Interviewer: How does a small helical binder grip a surface that mixes aromatic rings with acidic side chains and exposed backbone? That is the problem posed by this site on the UPF0102 protein C8N44_12159, from Rhodobacterales.

The target sequence is: MPFDVMPDAGRQLRGLTSYHAGCAAEDGVAAEYERQGCTVLRRRWRGRAGEIDLIAEKDGALIFVEVKKSRSFAAAAARITTRQVGRIFAAAEEYAFAGPRGSLTDFRVDLALVDAHGSVELRENAFAWM

The starting minibinder, 70 residues long, is: MSEYQITIMQLEQQIKDLKAEILGLQAQIAAGGGSEEDNERKARIEALDKEVKAVREELREYHAKLVASQ

Predicted structure:
Amino acid sequence: MPFDVMPDAGRQLRGLTSYHAGCAAEDGVAAEYERQGCTVLRRRWRGRAGEIDLIAEKDGALIFVEVKKSRSFAAAAARITTRQVGRIFAAAEEYAFAGPRGSLTDFRVDLALVDAHGSVELRENAFAWM
Amino acid sequence: MSEYQITIMQLEQQIKDLKAEILGLQAQIAAGGGSEEDNERKARIEALDKEVKAVREELREYHAKLVASQ
Repeated sequence: MPFDVMPDAGRQLRGLTSYHAGCAAEDGVAAEYERQGCTVLRRRWRGRAGEIDLIAEKDGALIFVEVKKSRSFAAAAARITTRQVGRIFAAAEEYAFAGPRGSLTDFRVDLALVDAHGSVELRENAFAWM
Repeated sequence: MSEYQITIMQLEQQIKDLKAEILGLQAQIAAGGGSEEDNERKARIEALDKEVKAVREELREYHAKLVASQ
């Protein structure tokens, strides 16, 4: 982006740019799941308990993904909070239980880390093995 | 393995076991029985479904505890 035209519009453009930068990270994560044979079902899905960044499916099981971006994978992982974990699982259950298998639905919750270069590291079942 | 990880594994196994029982009851209903037996099986499925949801709520608490312990 070669420049901003005005300082006040620059504040709005920086906010919009941050929004698009977040979408770029989620796009990279979605592409990585697709390369692994998953189908992406939803992006930024909003449930009653909160928003889920990405919902994918493979072999009849749902995969709920929290995406964290920072300078490094370690810095991105450090941004996870206990409140976010509770919210993520509650929202995942809301989505999964509304589906055709109800409480029988198989699912997992993954953490996807994105560094400053756009590299993606997936941590499957991250909140069971930390 | 932390105490929280062990509890998470135990709760996940409980959910697996509960789901397996539900599936077995559903198969028995599909295979046919008397209407009284099927009504009893449906009532048991409802109770098991409530147990699955309760165990998942407890599991959410332990996922958060594991993160907080790191």

Designer: It uses two helices. The first reaches the target loop around Leu104 and Asp106. The second runs along the target helix bearing Phe89, Glu93 and Phe97, then on to Phe127 and Ala128. These structures and every change in binding we discuss are computed predictions, unconfirmed by measurement.

Interviewer: Then a quick check on the binder mutation Lys19Met: predicted gain, loss, or wash?

Designer: A large loss, so the starting design stays. Lys19, on the first helix, forms a salt bridge with target Asp106, hydrogen bonds to the backbone of Leu104 and Thr105, and rests against Leu104. Methionine offers a similar reach but neither the charge nor the hydrogen bond donor. That probably explains why the mutant has no reliably modelled bound position.

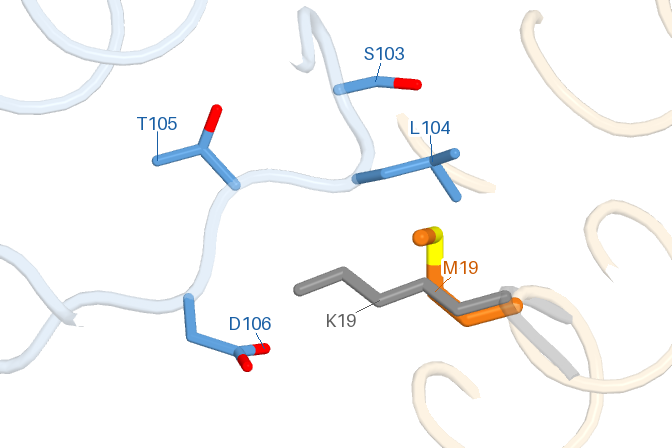
Lys19Met, overlaid on the earlier pose, with the old side chain gray, the new one orange, and target Ser103, Leu104, Thr105 and Asp106 blue. Throughout, dashed lines are the polar contacts of just the one model drawn; the discussion ignores those that don't recur across predictions.

Interviewer: Compare Glu57Ala with the starting design: which is predicted to bind more tightly?

Designer: The Glu57Ala mutant, which becomes the best design so far. Neither side chain at this second-helix position keeps a steady contact with the target, so contacts don't explain the gain. Alanine may favor the helix, or removing a negative charge may help near an acidic surface.

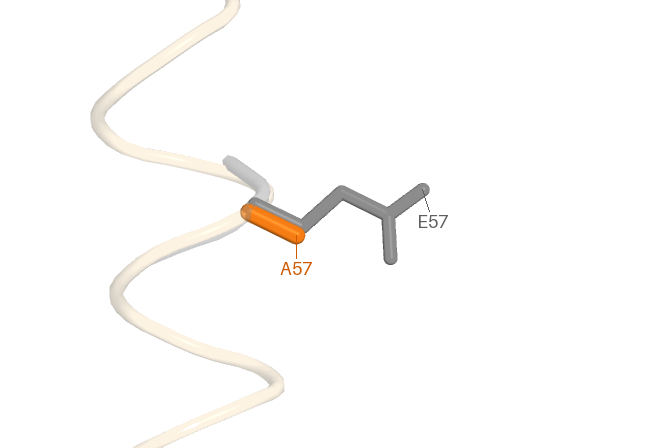
Glu57Ala, with no target residue close enough to draw.

Interviewer: I'd welcome your opinion on whether His63Gln pushes the expected affinity up or down.

Designer: Far down, so histidine stays. From the second helix, His63 nestles against target Phe89, Phe127 and Ala128 and hydrogen bonds to the Phe127 backbone. With glutamine, the binder's placement becomes uncertain. Since glutamine can also form hydrogen bonds, I infer that the flat ring's fit among the aromatics matters.

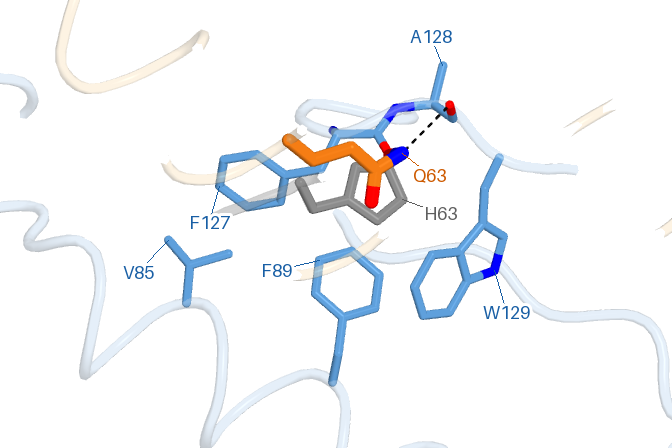
His63Gln beside target Val85, Phe89, Phe127, Ala128 and Trp129.

Interviewer: Choose one label for the predicted effect of His63Arg: beneficial, detrimental, or neutral.

Designer: Strongly detrimental, and it is dropped. Again no dependable bound arrangement emerges. Arginine has a flat end group and hydrogen bond donors, but it is longer and positively charged. Both replacements suggest that this spot suits a compact ring that can pack and reach the backbone at once.

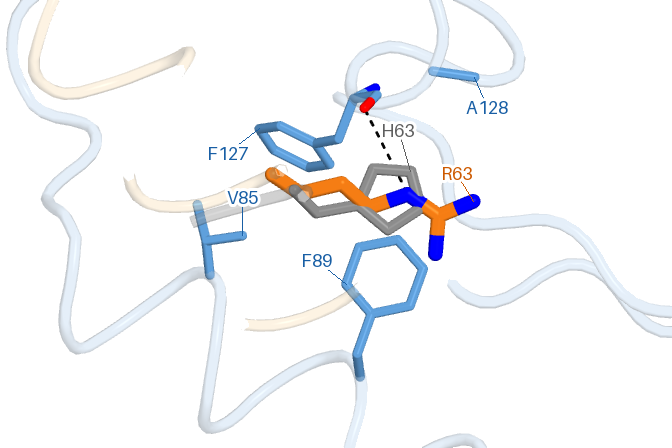
His63Arg beside target Val85, Phe89, Phe127 and Ala128.

Interviewer: Is Asp49His a computed gain, loss, or wash?

Designer: A large loss, so aspartate remains. Asp49, on the second helix, hydrogen bonds to Ser103 in the target loop, while the histidine mutant cannot be placed with confidence. The bulkier ring may fit poorly against that loop, though this mutant alone cannot separate added bulk from loss of the bond or charge.

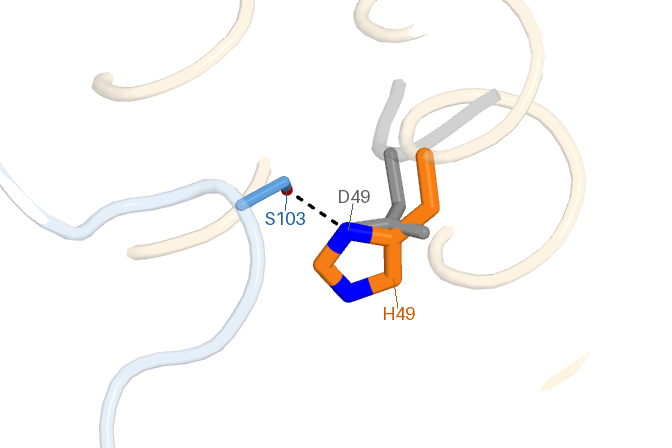
Asp49His beside target Ser103.

Interviewer: Which should bind more tightly in the predictions, Val52Thr or the best design so far?

Designer: The best design so far, by a wide margin, so we keep valine. Val52, about a helical turn further on, leans against target Ser103. The threonine mutant settles into no convincing complex. Threonine has nearly the same shape, with a hydroxyl replacing a methyl, so the cost may come from burying a polar group or weakening the helix.

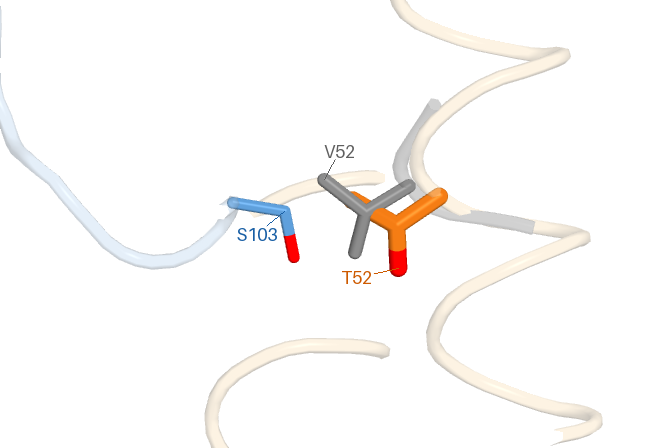
Val52Thr beside target Ser103.

Interviewer: Does Gln70Phe move the modelled affinity up or down?

Designer: Up, and it joins Glu57Ala in the best design so far. Gln70, the binder's last residue, sits just beyond the second helix, touching target Met130 and hydrogen bonding to its backbone. Phenylalanine gives up the bond and keeps the packing. An aromatic ring against methionine is plausibly worth more than a hydrogen bond at a chain end, where water competes.

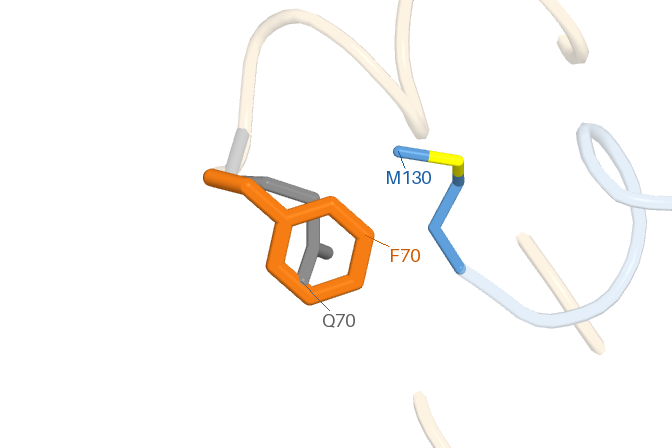
Gln70Phe beside target Met130.

Interviewer: How would you label Arg56Tyr: beneficial, detrimental, or neutral?

Designer: Beneficial, as predicted, so the best design so far is now Arg56Tyr/Glu57Ala/Gln70Phe. Both side chains extend from the second helix to lie against target Glu93, Phe97 and Phe107. With the partners unchanged, the difference may be in the fit. Arginine shows no salt bridge to Glu93 here, and the less flexible tyrosine may better suit the two phenylalanines.

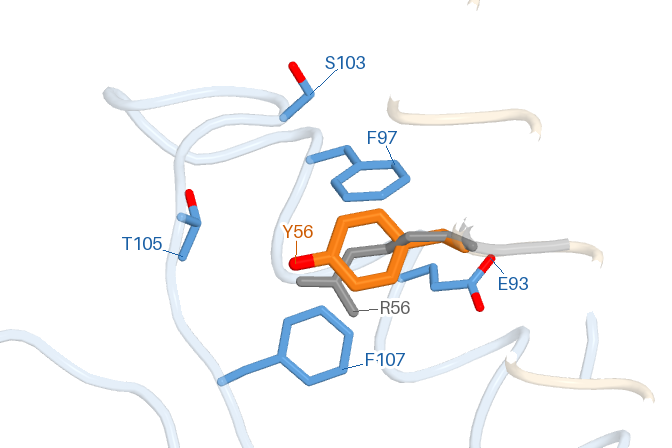
Arg56Tyr among target Glu93, Phe97, Ser103, Thr105 and Phe107.

Interviewer: A quick check on Asp49Ala: gain, loss, or wash?

Designer: A predicted wash, so it isn't carried forward. Alanine loses the hydrogen bond and only grazes target Ser103. The bond and the charge therefore seem dispensable, at least in this design, which makes bulk the likelier trouble with histidine.

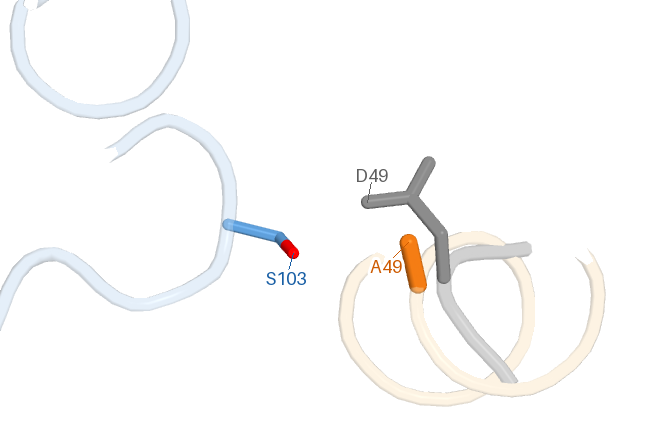
Asp49Ala beside target Ser103.

Interviewer: Set Val67Ile against the best design so far: which is expected to bind more tightly?

Designer: Neither; they look equivalent, and valine stays. Near the end of the second helix, both side chains press against target Val85 and Phe127. Isoleucine's extra carbon apparently fits this hydrophobic patch, but it finds no new partner.

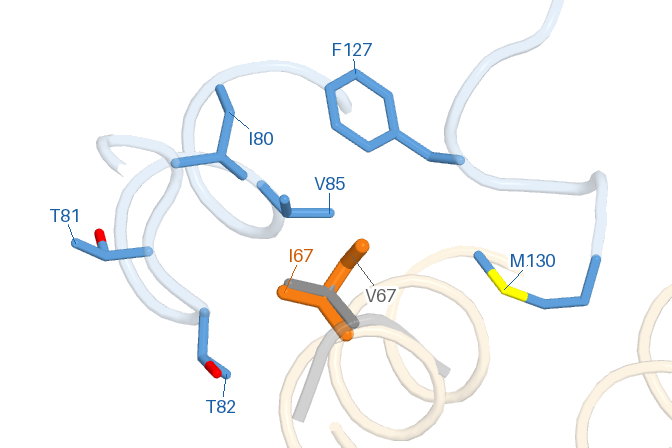
Val67Ile near target Ile80, Thr81, Thr82, Val85, Phe127 and Met130.

Interviewer: Would you say Phe70Met pushes the computed affinity up or down?

Designer: Neither direction, it seems, so phenylalanine is retained. Methionine lies against target Met130 just as the ring does. That suggests the earlier gain over glutamine reflects a sizeable hydrophobic side chain, which need not be aromatic.

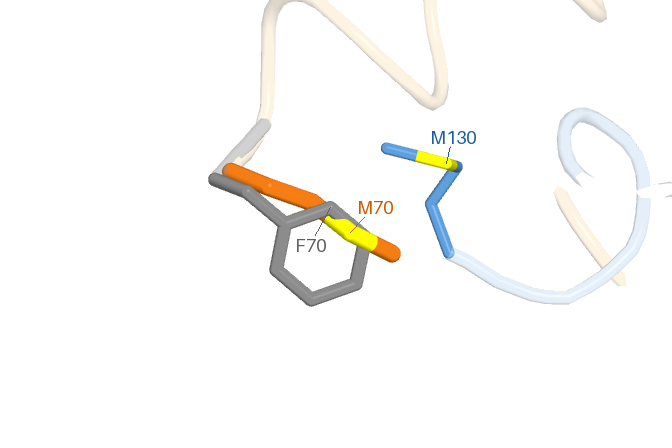
Phe70Met beside target Met130.

Interviewer: Pick a label for Ala57Arg: beneficial, detrimental, or neutral.

Designer: Neutral in the prediction, and alanine stays. In the current design, either residue only brushes target Glu93, and arginine makes no salt bridge with it. Since a small side chain and a long positive one fare alike, the earlier benefit may lie in removing glutamate.

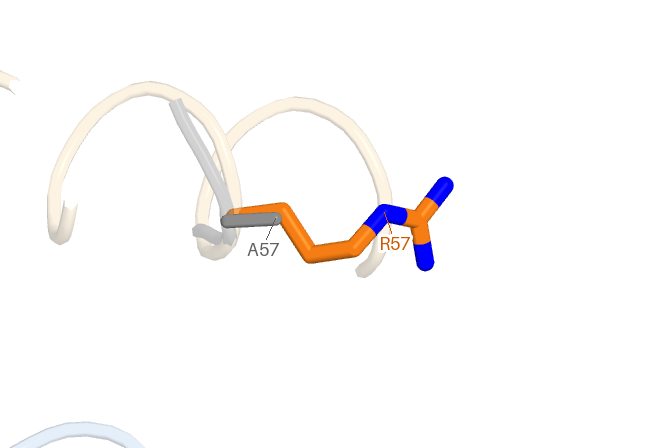
Ala57Arg, with no target residue close enough to draw.

Interviewer: And Arg60Gln: an expected gain, loss, or wash?

Designer: A large loss, so arginine is kept. Arg60, on the second helix, lies along target Gly86, Phe89 and Ala90 and forms a salt bridge with Glu93. Glutamine still touches Gly86 and Phe89 and adds a hydrogen bond to the Gly86 backbone, but loses the salt bridge and the Ala90 contact. The new neutral bond apparently cannot replace that reach and charge pairing.

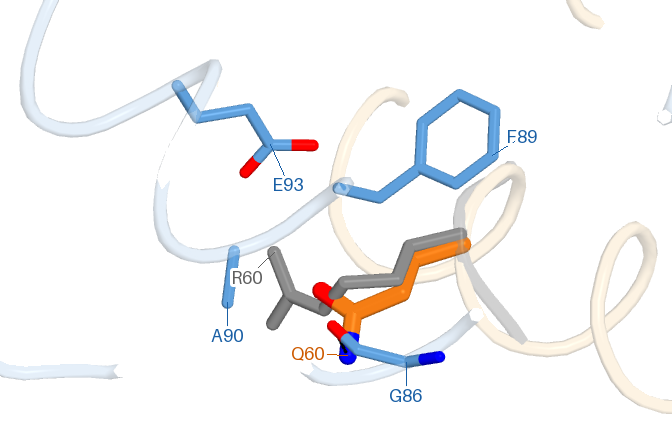
Arg60Gln beside target Gly86, Phe89, Ala90 and Glu93.

Interviewer: Between Gln5Met and the best design so far, which has the tighter predicted binding?

Designer: They come out about even, so glutamine remains. Gln5, early in the first helix, hydrogen bonds to the backbone of target Trp129 in the starting design, but by now only skims Ala128 and Trp129. Methionine does settle against Trp129. That contact may be too peripheral to add much.

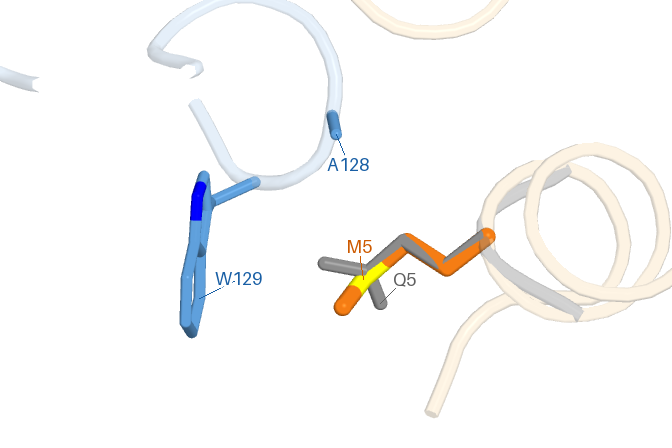
Gln5Met beside target Ala128 and Trp129.

Interviewer: What is your view of Val67Leu: modelled affinity up or down?

Designer: No clear movement, and valine again stays. Leucine trades valine's contacts with target Val85 and Phe127 for Ile80, Thr81 and Thr82. The differently branched side chain seems to find a neighboring surface of similar value.

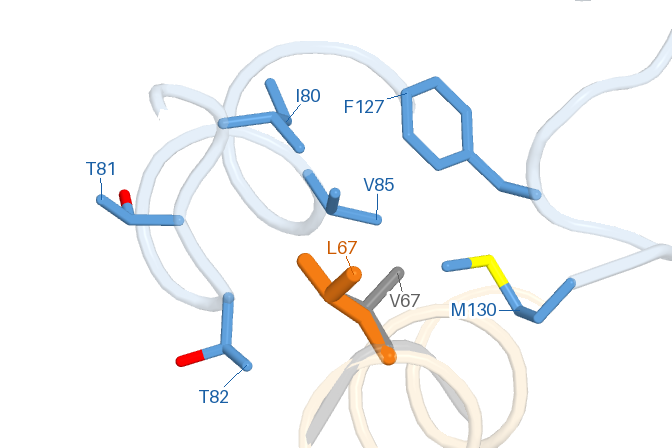
Val67Leu near target Ile80, Thr81, Thr82, Val85, Phe127 and Met130.

Interviewer: Is Asp49Ser predicted to be beneficial, detrimental, or neutral?

Designer: Neutral, so the design is unchanged. Serine keeps the hydrogen bond to target Ser103 without the charge. Aspartate, alanine and serine all fare alike while histidine fares much worse, a pattern consistent with a limit on size.

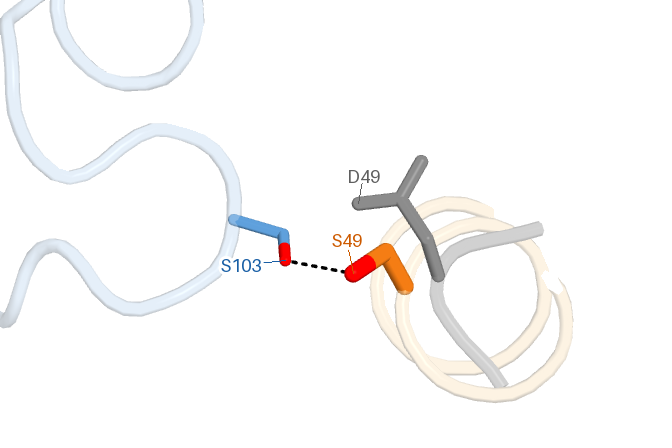
Asp49Ser beside target Ser103.

Interviewer: Which design is best overall?

Designer: Arg56Tyr/Glu57Ala/Gln70Phe. It is predicted to bind far better than the starting design, and its interface is modelled with confidence.

Its sequence is: MSEYQITIMQLEQQIKDLKAEILGLQAQIAAGGGSEEDNERKARIEALDKEVKAVYAELREYHAKLVASF

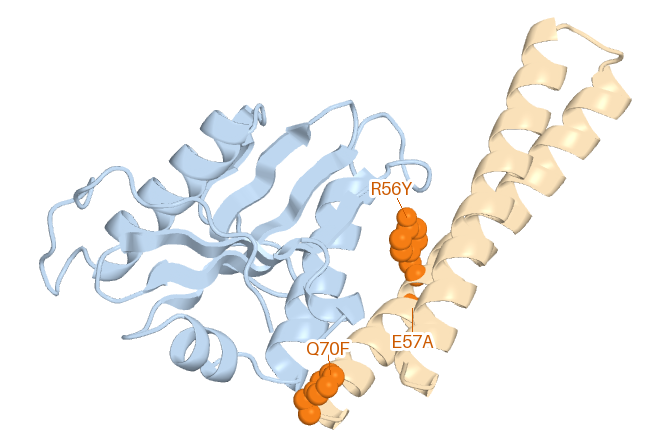
The whole final complex, with the target pale blue, the binder pale orange, and the side chains changed by Arg56Tyr/Glu57Ala/Gln70Phe as orange spheres.

Interviewer: So what does this target want from a binder?

Designer: The predictions favor long, positive side chains that reach its acids: binder Lys19 for target Asp106 and the nearby backbone, and binder Arg60 for target Glu93. They favor rings against its phenylalanines, with binder His63 meeting target Phe89 and Phe127, and binder Tyr56 meeting target Phe97 and Phe107. They also favor nonpolar packing, from valine at binder position 52 against target Ser103, and phenylalanine or methionine at position 70 against target Met130.

Other binder positions allow some choice: aspartate, alanine or serine at 49, alanine or arginine at 57, valine, isoleucine or leucine at 67, and glutamine or methionine at 5. The predictions argue against glutamate at 57, and strongly against neutralizing 19 or 60, replacing the ring at 63 with a flexible polar chain, putting a hydroxyl at 52, or placing a bulky ring at 49.